# Shaping a nanobody against CsaA

A glycine sits among the valines and glutamates of this site on CsaA, a putative bacterial chaperone. With no side chain to cover it, its backbone is open to an approaching binder.

Target sequence: MTPFEAFNEVDIRIGEVVRVELNEKANKPAYKFWINFGELGEKTTSAQYTKLYSPEELVGQQVVCAVNLGSRKIAGFTSEVLMLGVDRAPGEVVYLTTERPVALGSKIF

Starting nanobody: DVQLVESGGGLVQPGGSLRLSCAASGFLDDIVAMSWFRQAPGKEREFIGAILLFSGSTYYADSEKGRFTISRDNSKNTLYLQMNSLRPEDTAVYYCAAKERRLGGGGGPKYYWGQGTLVTVSS

Co-folded model of the target and the binder:
Amino acid sequence: MTPFEAFNEVDIRIGEVVRVELNEKANKPAYKFWINFGELGEKTTSAQYTKLYSPEELVGQQVVCAVNLGSRKIAGFTSEVLMLGVDRAPGEVVYLTTERPVALGSKIF
Amino acid sequence: DVQLVESGGGLVQPGGSLRLSCAASGFLDDIVAMSWFRQAPGKEREFIGAILLFSGSTYYADSEKGRFTISRDNSKNTLYLQMNSLRPEDTAVYYCAAKERRLGGGGGPKYYWGQGTLVTVSS
């Protein structure tokens, strides 16, 4: 498989954060996310975005997620997607977003 | 700048219903959500719920018991709060708020606030 073919196999979509809660069962500080992907439905993930953001700041934001990597349970919460981010410094994860709002479920290319 | 004007407050008997309105005007392009809060005398301002402007999804505080419903008229930039089965402890000033897309980097969300509308639930 070429790198281009591998990239095309990962399904990356835009979702809207609709609910955020502290994942109290996680060993490291993490939030639980509920994310609306439009016609693809609502999906969940647990991710370590606790250093830079409050839950209130995250609700309503558009986020970039891989949606086809498979589900797994992390600290009692189901992670159906990977919310993409970049370390600004160790442990300071910045999420990726669109420059302006786009339709939910929009595919990244 | 965003301006918010609440209306519909007043005196209502226990068990009654009331619908609050919030008219939004000004530059709304960077507003991601519209929300209802309330503040009872001597208490901190309490979040009730919000509607996300892009999707129309609603969410409510965990303490909300399902008596209140948030809706929006998409054509008029008007937010509503339908309050049913009102109780004396619902007496408060009710505030409309508009949440900015802009993040404060750990400073919390930025809101524009209305002036509030008083709801009194009493016999």
């Amino acid at each position: 498989m070429t790198p281009f073919e591998a990239f095309n196999e990962v399904d990356i979509r835009i979702g809207e954060v609709v609910r955020v809660e502290l994942n109290e069962k996680a060993n490291k500080p993490a939030y639980k996310f509920w994310i609306n992907f439009g016609e693809l439905g609502e999906k969940t993930t647990s991710a370590q975005y606790t250093k830079l953001y409050s839950p209130e700041e995250l609700v309503g934001q558009q986020v970039v997620c891989a949606v086809n990597l498979g589900s797994r349970k992390i600290a009692g919460f189901t992670s159906e997607v990977l919310m993409l981010g970049v370390d600004r410094a160790p442990g300071e994860v910045v999420y990726l977003t669109t420059e302006r709002p786009v339709a939910l479920g929009s595919k990244i290319f | 700048d965003v301006q918010l004007v609440e209306s519909g407050g007043g005196l209502v008997q226990p068990g009654g219903s009331l619908r609050l309105s919030c008219a939004a005007s000004g530059f709304l392009d960077d507003i991601v959500a519209m929300s209802w809060f309330r503040q009872a005398p001597g208490k901190e301002r309490e979040f009730i719920g919000a509607i996300l402007l892009f999707s129309g999804s609603t969410y409510y505080a965990d303490s909300e018991k399902g008596r209140f419903t948030i809706s929006r008229d998409n054509s008029k930039n008007t937010l509503y709060l339908q309050m049913n089965s009102l109780r004396p402890e619902d007496t408060a000033v009710y505030y409309c708020a508009a949440k900015e897309r802009r993040l404060g980097g750990g400073g919390g969300p930025k809101y524009y606030w209305g002036q509030g509308t008083l709801v009194t639930v009493s016999s």

All structures and binding effects here are computed rather than measured. Numbering is sequential along each chain and follows no antibody scheme.

At the start, the binder's CDR2 loop rests Leu52 against target Glu16, Val18 and Gly60, and lays Phe54 along target Pro101 to Leu104. Its CDR3 loop reaches the target's acidic Glu56 and Glu57. Each variant is built from and compared with the template, the best design so far.

## Variant 1: L52I and S55N

L52I with S55N is expected to weaken the complex greatly. In the template, binder Leu52 covers target Val18 while binder Ser55 hydrogen-bonds to target Glu16. The variant has no reliable pose, so contacts cannot show which mutation is responsible.

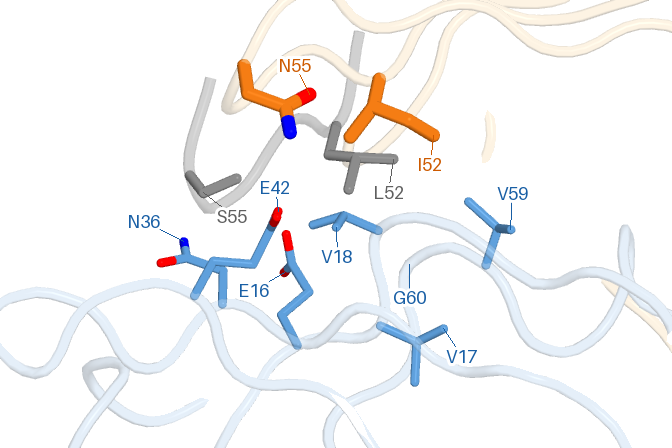
L52I and S55N near target Glu16, Val18 and Asn36, with old side chains gray, new ones orange and target residues blue. These views use one predicted model apiece and draw its polar contacts as dashes; a bond that most other predictions lack is treated as absent in the text.

## Variant 2: L52P and L103R

With L52P and L103R, predicted binding stays about flat. Binder Pro52 keeps leucine's contacts and adds target Val59. In CDR3, Arg103 forms a salt bridge with target Glu57 but gives up target Tyr95, while binder Phe54 loses some packing. Gains and losses may cancel, and the template stays.

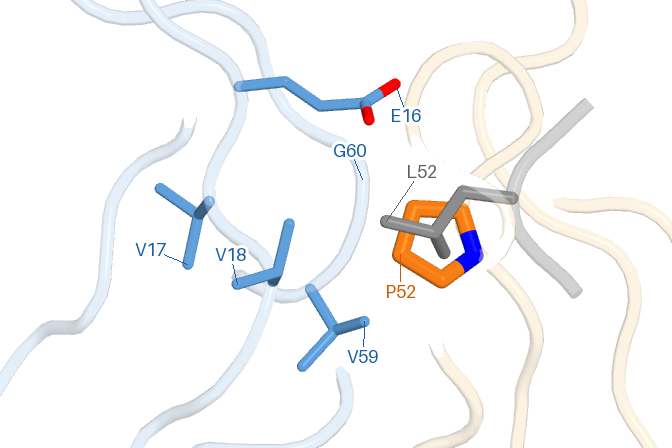
L52P near target Glu16, Val18, Val59 and Gly60.

## Variant 3: V32Q, L52I and F54V

Together, V32Q, L52I and F54V are predicted to bind far worse than the template, with no dependable pose. Valine may be too short to replace the binder's Phe54 ring, though the larger, polar Gln32 in CDR1 could also matter.

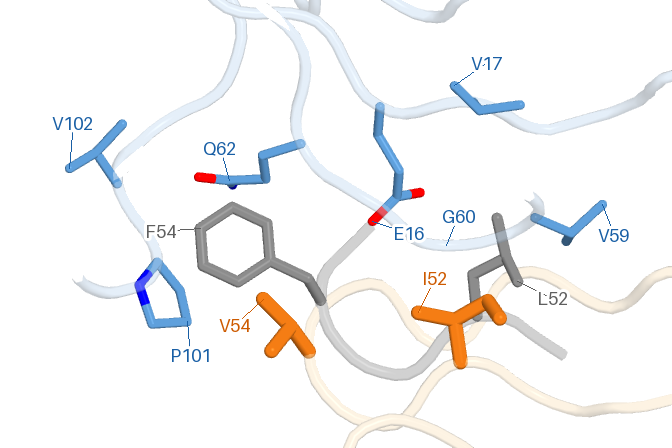
L52I and F54V near target Glu16, Gly60, Pro101 and Val102.

## Variant 4: L52I and K99N

The complex bearing L52I and K99N is predicted to be tighter. Binder Ile52 adds target Val59 to leucine's contacts. In CDR3, Asn99 keeps lysine's hydrogen bonds to the target backbone at Glu56 and Val59, and adds one at Glu57. A short amide may suit this backbone better than a long, flexible lysine, though neither mutation is tested alone. This becomes the template.

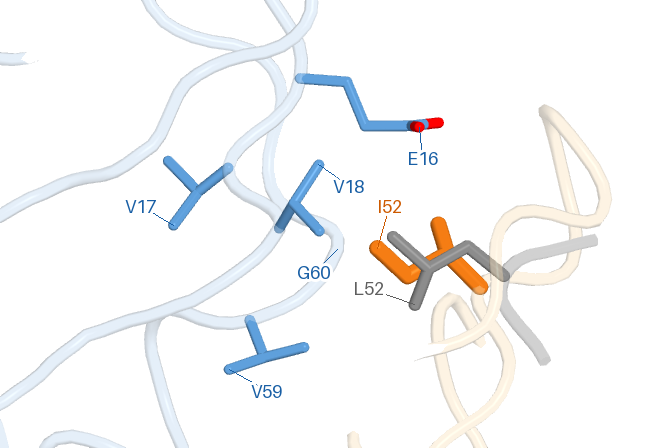
L52I near target Glu16, Val18, Val59 and Gly60.

## Variant 5: S57Y and E100Y

The modelled affinity of the S57Y and E100Y variant comes out behind. Binder Ser57 only grazes the target, whereas Tyr57 leans on target Val18. Binder position 100 keeps its backbone hydrogen bond to target Gln61. The cost may lie next door, where binder Asn99 loses its bond to target Glu56 and its packing against Glu57.

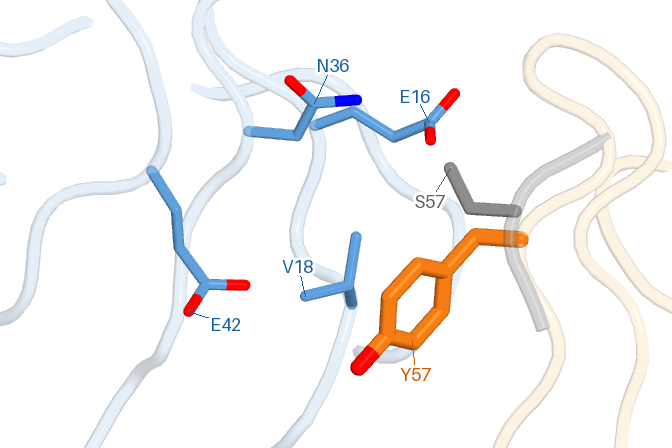
S57Y near target Glu16, Val18 and Asn36.

## Variant 6: I52L, N99S and G106I

After I52L, N99S and G106I, predicted affinity is sharply reduced, and no credible pose emerges. Serine may not reach the target backbone as binder Asn99 does. Binder Gly106 has no lasting contact, but isoleucine could restrict how CDR3 bends.

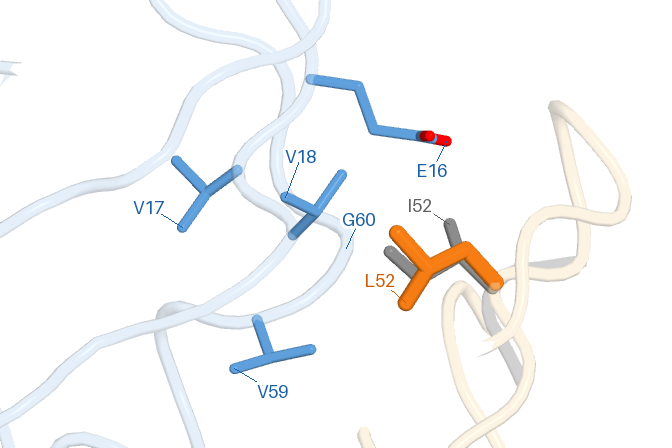
I52L near target Glu16, Val18, Val59 and Gly60.

## Variant 7: D30N, I52L and N99Q

D30N, I52L and N99Q are expected to weaken the complex. Binder Gln99, one methylene longer than asparagine, loses the hydrogen bonds to the target backbone, suggesting that geometry matters there. Binder Leu52 also lets go of target Val59. Position 30 in CDR1 makes no stable contact either way.

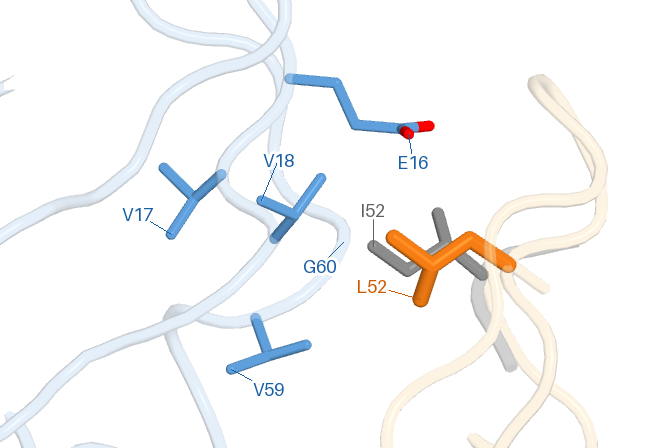
I52L beside target Val18, Val59 and Gly60.

## Variant 8: I52N, S57N and P109N

With I52N, S57N and P109N, predicted binding drops steeply, leaving no trustworthy pose. Binder Asn52 puts a polar amide where isoleucine meets target Val18 and Val59, plausibly a poor match. Binder Ser57 and Pro109 have little contact to lose, although removing proline could loosen CDR3.

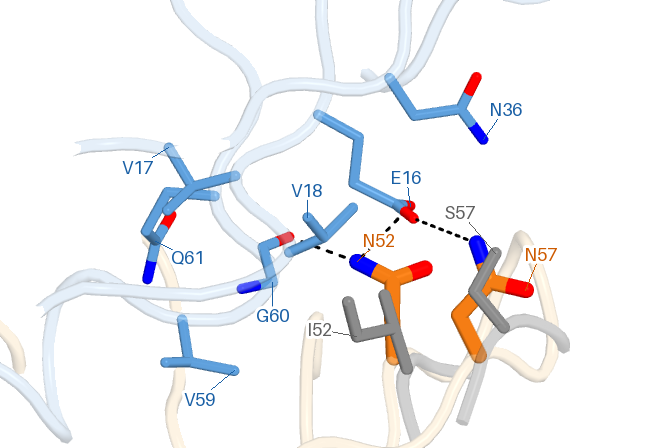
I52N and S57N near target Val18, Asn36 and Val59.

## Variant 9: I52F, G106Q and Y111H

Against the template, I52F, G106Q and Y111H give far worse computed binding, and the nanobody cannot be placed reliably. Of the replaced binder residues, only Ile52 touches the target consistently. A phenyl ring may crowd that spot, but the CDR3 mutations could contribute too.

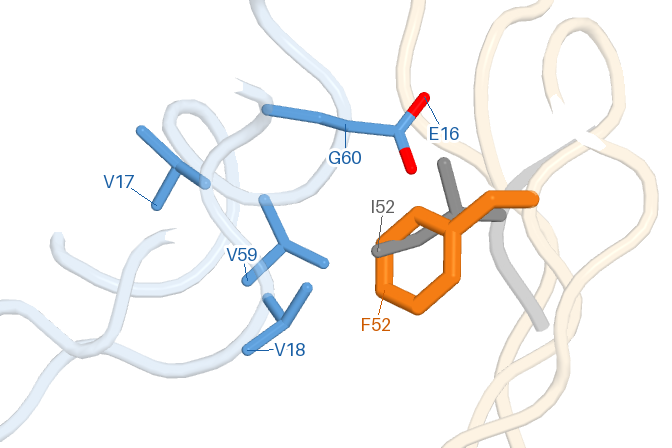
I52F near target Glu16, Val18, Val59 and Gly60.

## Variant 10: I52A, G108R and Y111L

The complex bearing I52A, G108R and Y111L is predicted to be much tighter. Binder Ala52 retains only target Glu16 and Val18, but two previously idle CDR3 positions engage. Binder Arg108 forms a salt bridge with target Glu57, and binder Leu111 lies against target Glu56 and Glu57.

Glutamate offers both a charged tip and a hydrocarbon stem, so this pairing makes chemical sense. Binder Phe54 also gains a backbone hydrogen bond to target Glu16, perhaps because alanine lets CDR2 settle closer. The credit cannot be divided, and all three mutations enter the template.

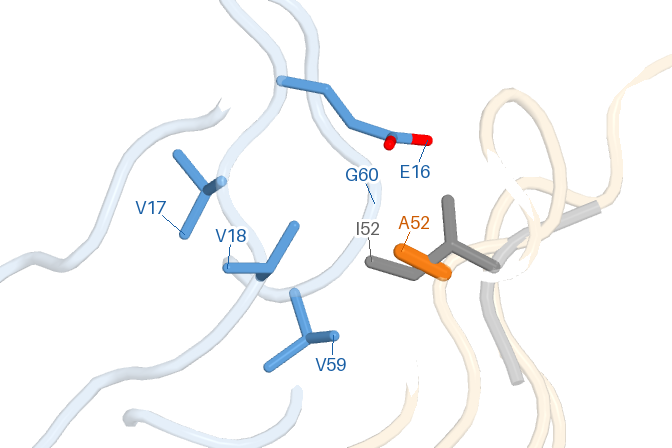
I52A near target Glu16, Val18, Val59 and Gly60.

## Variant 11: A33N, A52N and F54I

The predicted affinity of the A33N, A52N and F54I variant falls far behind, with no convincing pose. Binder Ala33 and Ala52 touch target Val59 and Val18 respectively, where burying amides could be costly. Isoleucine may also cover less of the target than the binder's Phe54 ring.

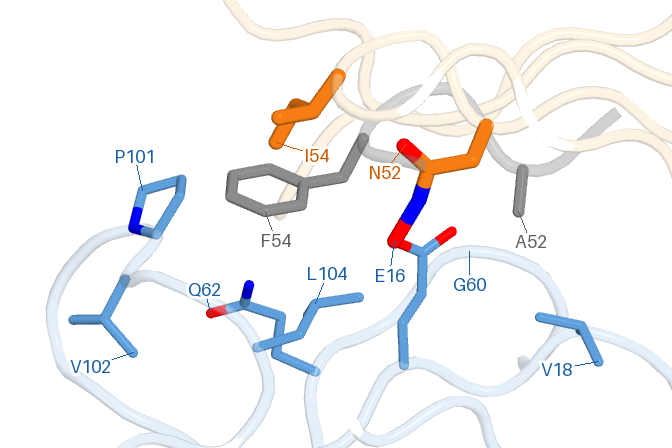
F54I and A52N near target Val18, Pro101 and Leu104.

## Variant 12: L53R and G104P

After L53R and G104P, computed affinity is greatly reduced. Binder position 53 only brushes target Glu16 before and after, and binder position 104 stays unengaged, so direct contacts explain little. Binder Phe54 does lose target Val102 and Ala103, hinting at a shifted loop.

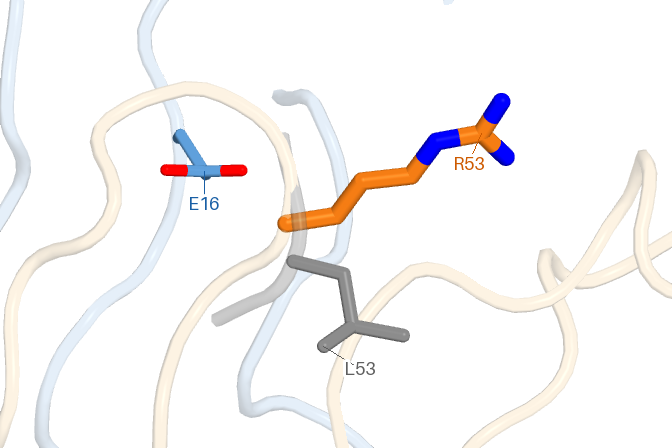
L53R beside target Glu16.

## Variant 13: L53R, R101Y and G104P

L53R, R101Y and G104P are expected to weaken the complex. Binder Tyr101 keeps arginine's contacts with target Thr98, Arg100 and Pro101, adding Gln62 and Thr97. However, binder Phe54 again loses packing, and binder Leu111 leaves target Glu57. The drop is smaller than in variant 12, so R101Y appears to help in this background.

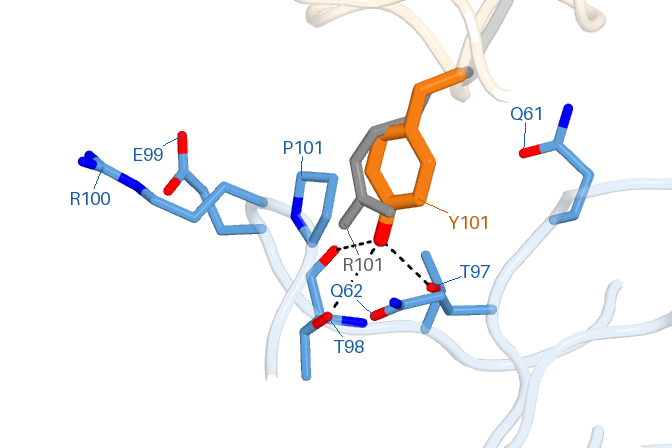
R101Y near target Gln62, Thr97, Thr98 and Pro101.

## Variant 14: D30N, V32A and G104P

With D30N, V32A and G104P, predicted binding goes down. On the binder, Asn30 stays free, Ala32 still meets target Gly60, and Pro104 newly touches target Glu99. Yet binder Phe54 loses its backbone bond to target Glu16, and binder Pro109 leaves target Tyr53. The smaller alanine or stiffer proline may reseat the loops.

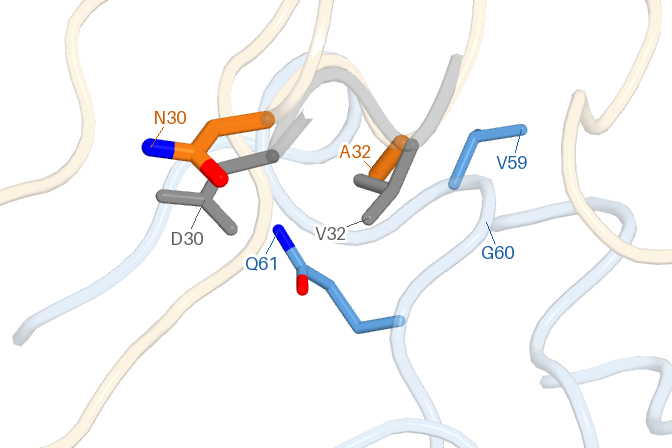
V32A and D30N with target Val59, Gly60 and Gln61.

## Variant 15: V32A, A52L and N99Q

V32A, A52L and N99Q are predicted to bind far worse than the template, and the pose is unresolved. Binder Leu52 and Gln99 also appear together in variant 7, so the longer amide may again miss the target backbone. Trimming binder Val32 beside target Gly60 could add to the loss.

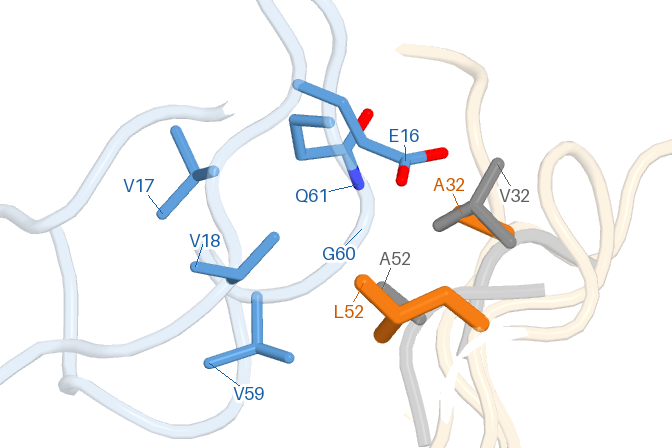
A52L and V32A near target Val18, Val59 and Gly60.

## Variant 16: R101Y and G106K

The complex bearing R101Y and G106K is predicted to be looser. Binder Tyr101 again adds target Gln62 and Thr97, but binder Lys106 loses glycine's backbone hydrogen bond to target Arg88. Lysine may disfavor the loop's shape or be repelled by that arginine, though its effect is not isolated.

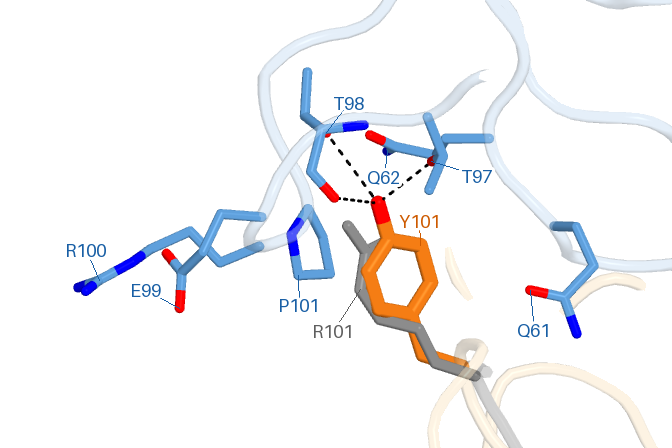
R101Y beside target Gln62, Thr97, Arg100 and Pro101.

## The best design

Variant 10 is the best overall, carrying L52A, K99N, G108R and Y111L relative to the start. It is predicted to bind far better than the starting nanobody, with moderate confidence in the modelled interface.

Final sequence: DVQLVESGGGLVQPGGSLRLSCAASGFLDDIVAMSWFRQAPGKEREFIGAIALFSGSTYYADSEKGRFTISRDNSKNTLYLQMNSLRPEDTAVYYCAANERRLGGGGRPKLYWGQGTLVTVSS

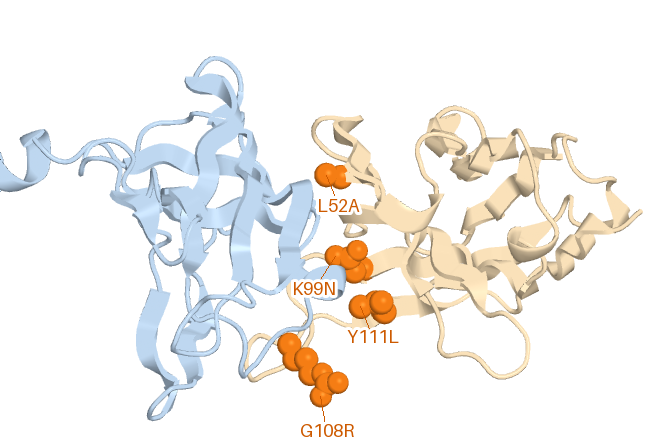
The final complex, with the target pale blue, the binder pale orange and side chains that differ from the start as orange spheres.

## What CsaA wants from a binder

Around target Glu56 and Glu57, the predictions favor a CDR3 with a short amide at 99 to bond with the backbone, a positive charge at 108 and an aliphatic side chain at 111. In CDR2, they favor a small nonpolar residue at 52 against target Val18, an aromatic ring at 54 along target Pro101 to Leu104, and serine at 55 to bond with target Glu16.

They disfavor designs with asparagine or phenylalanine at binder position 52, a smaller side chain at 54, serine or glutamine at 99, or replacements for the CDR3 glycines at 104 and 106. Because these mutations come in groups, each preference is an inference from combinations.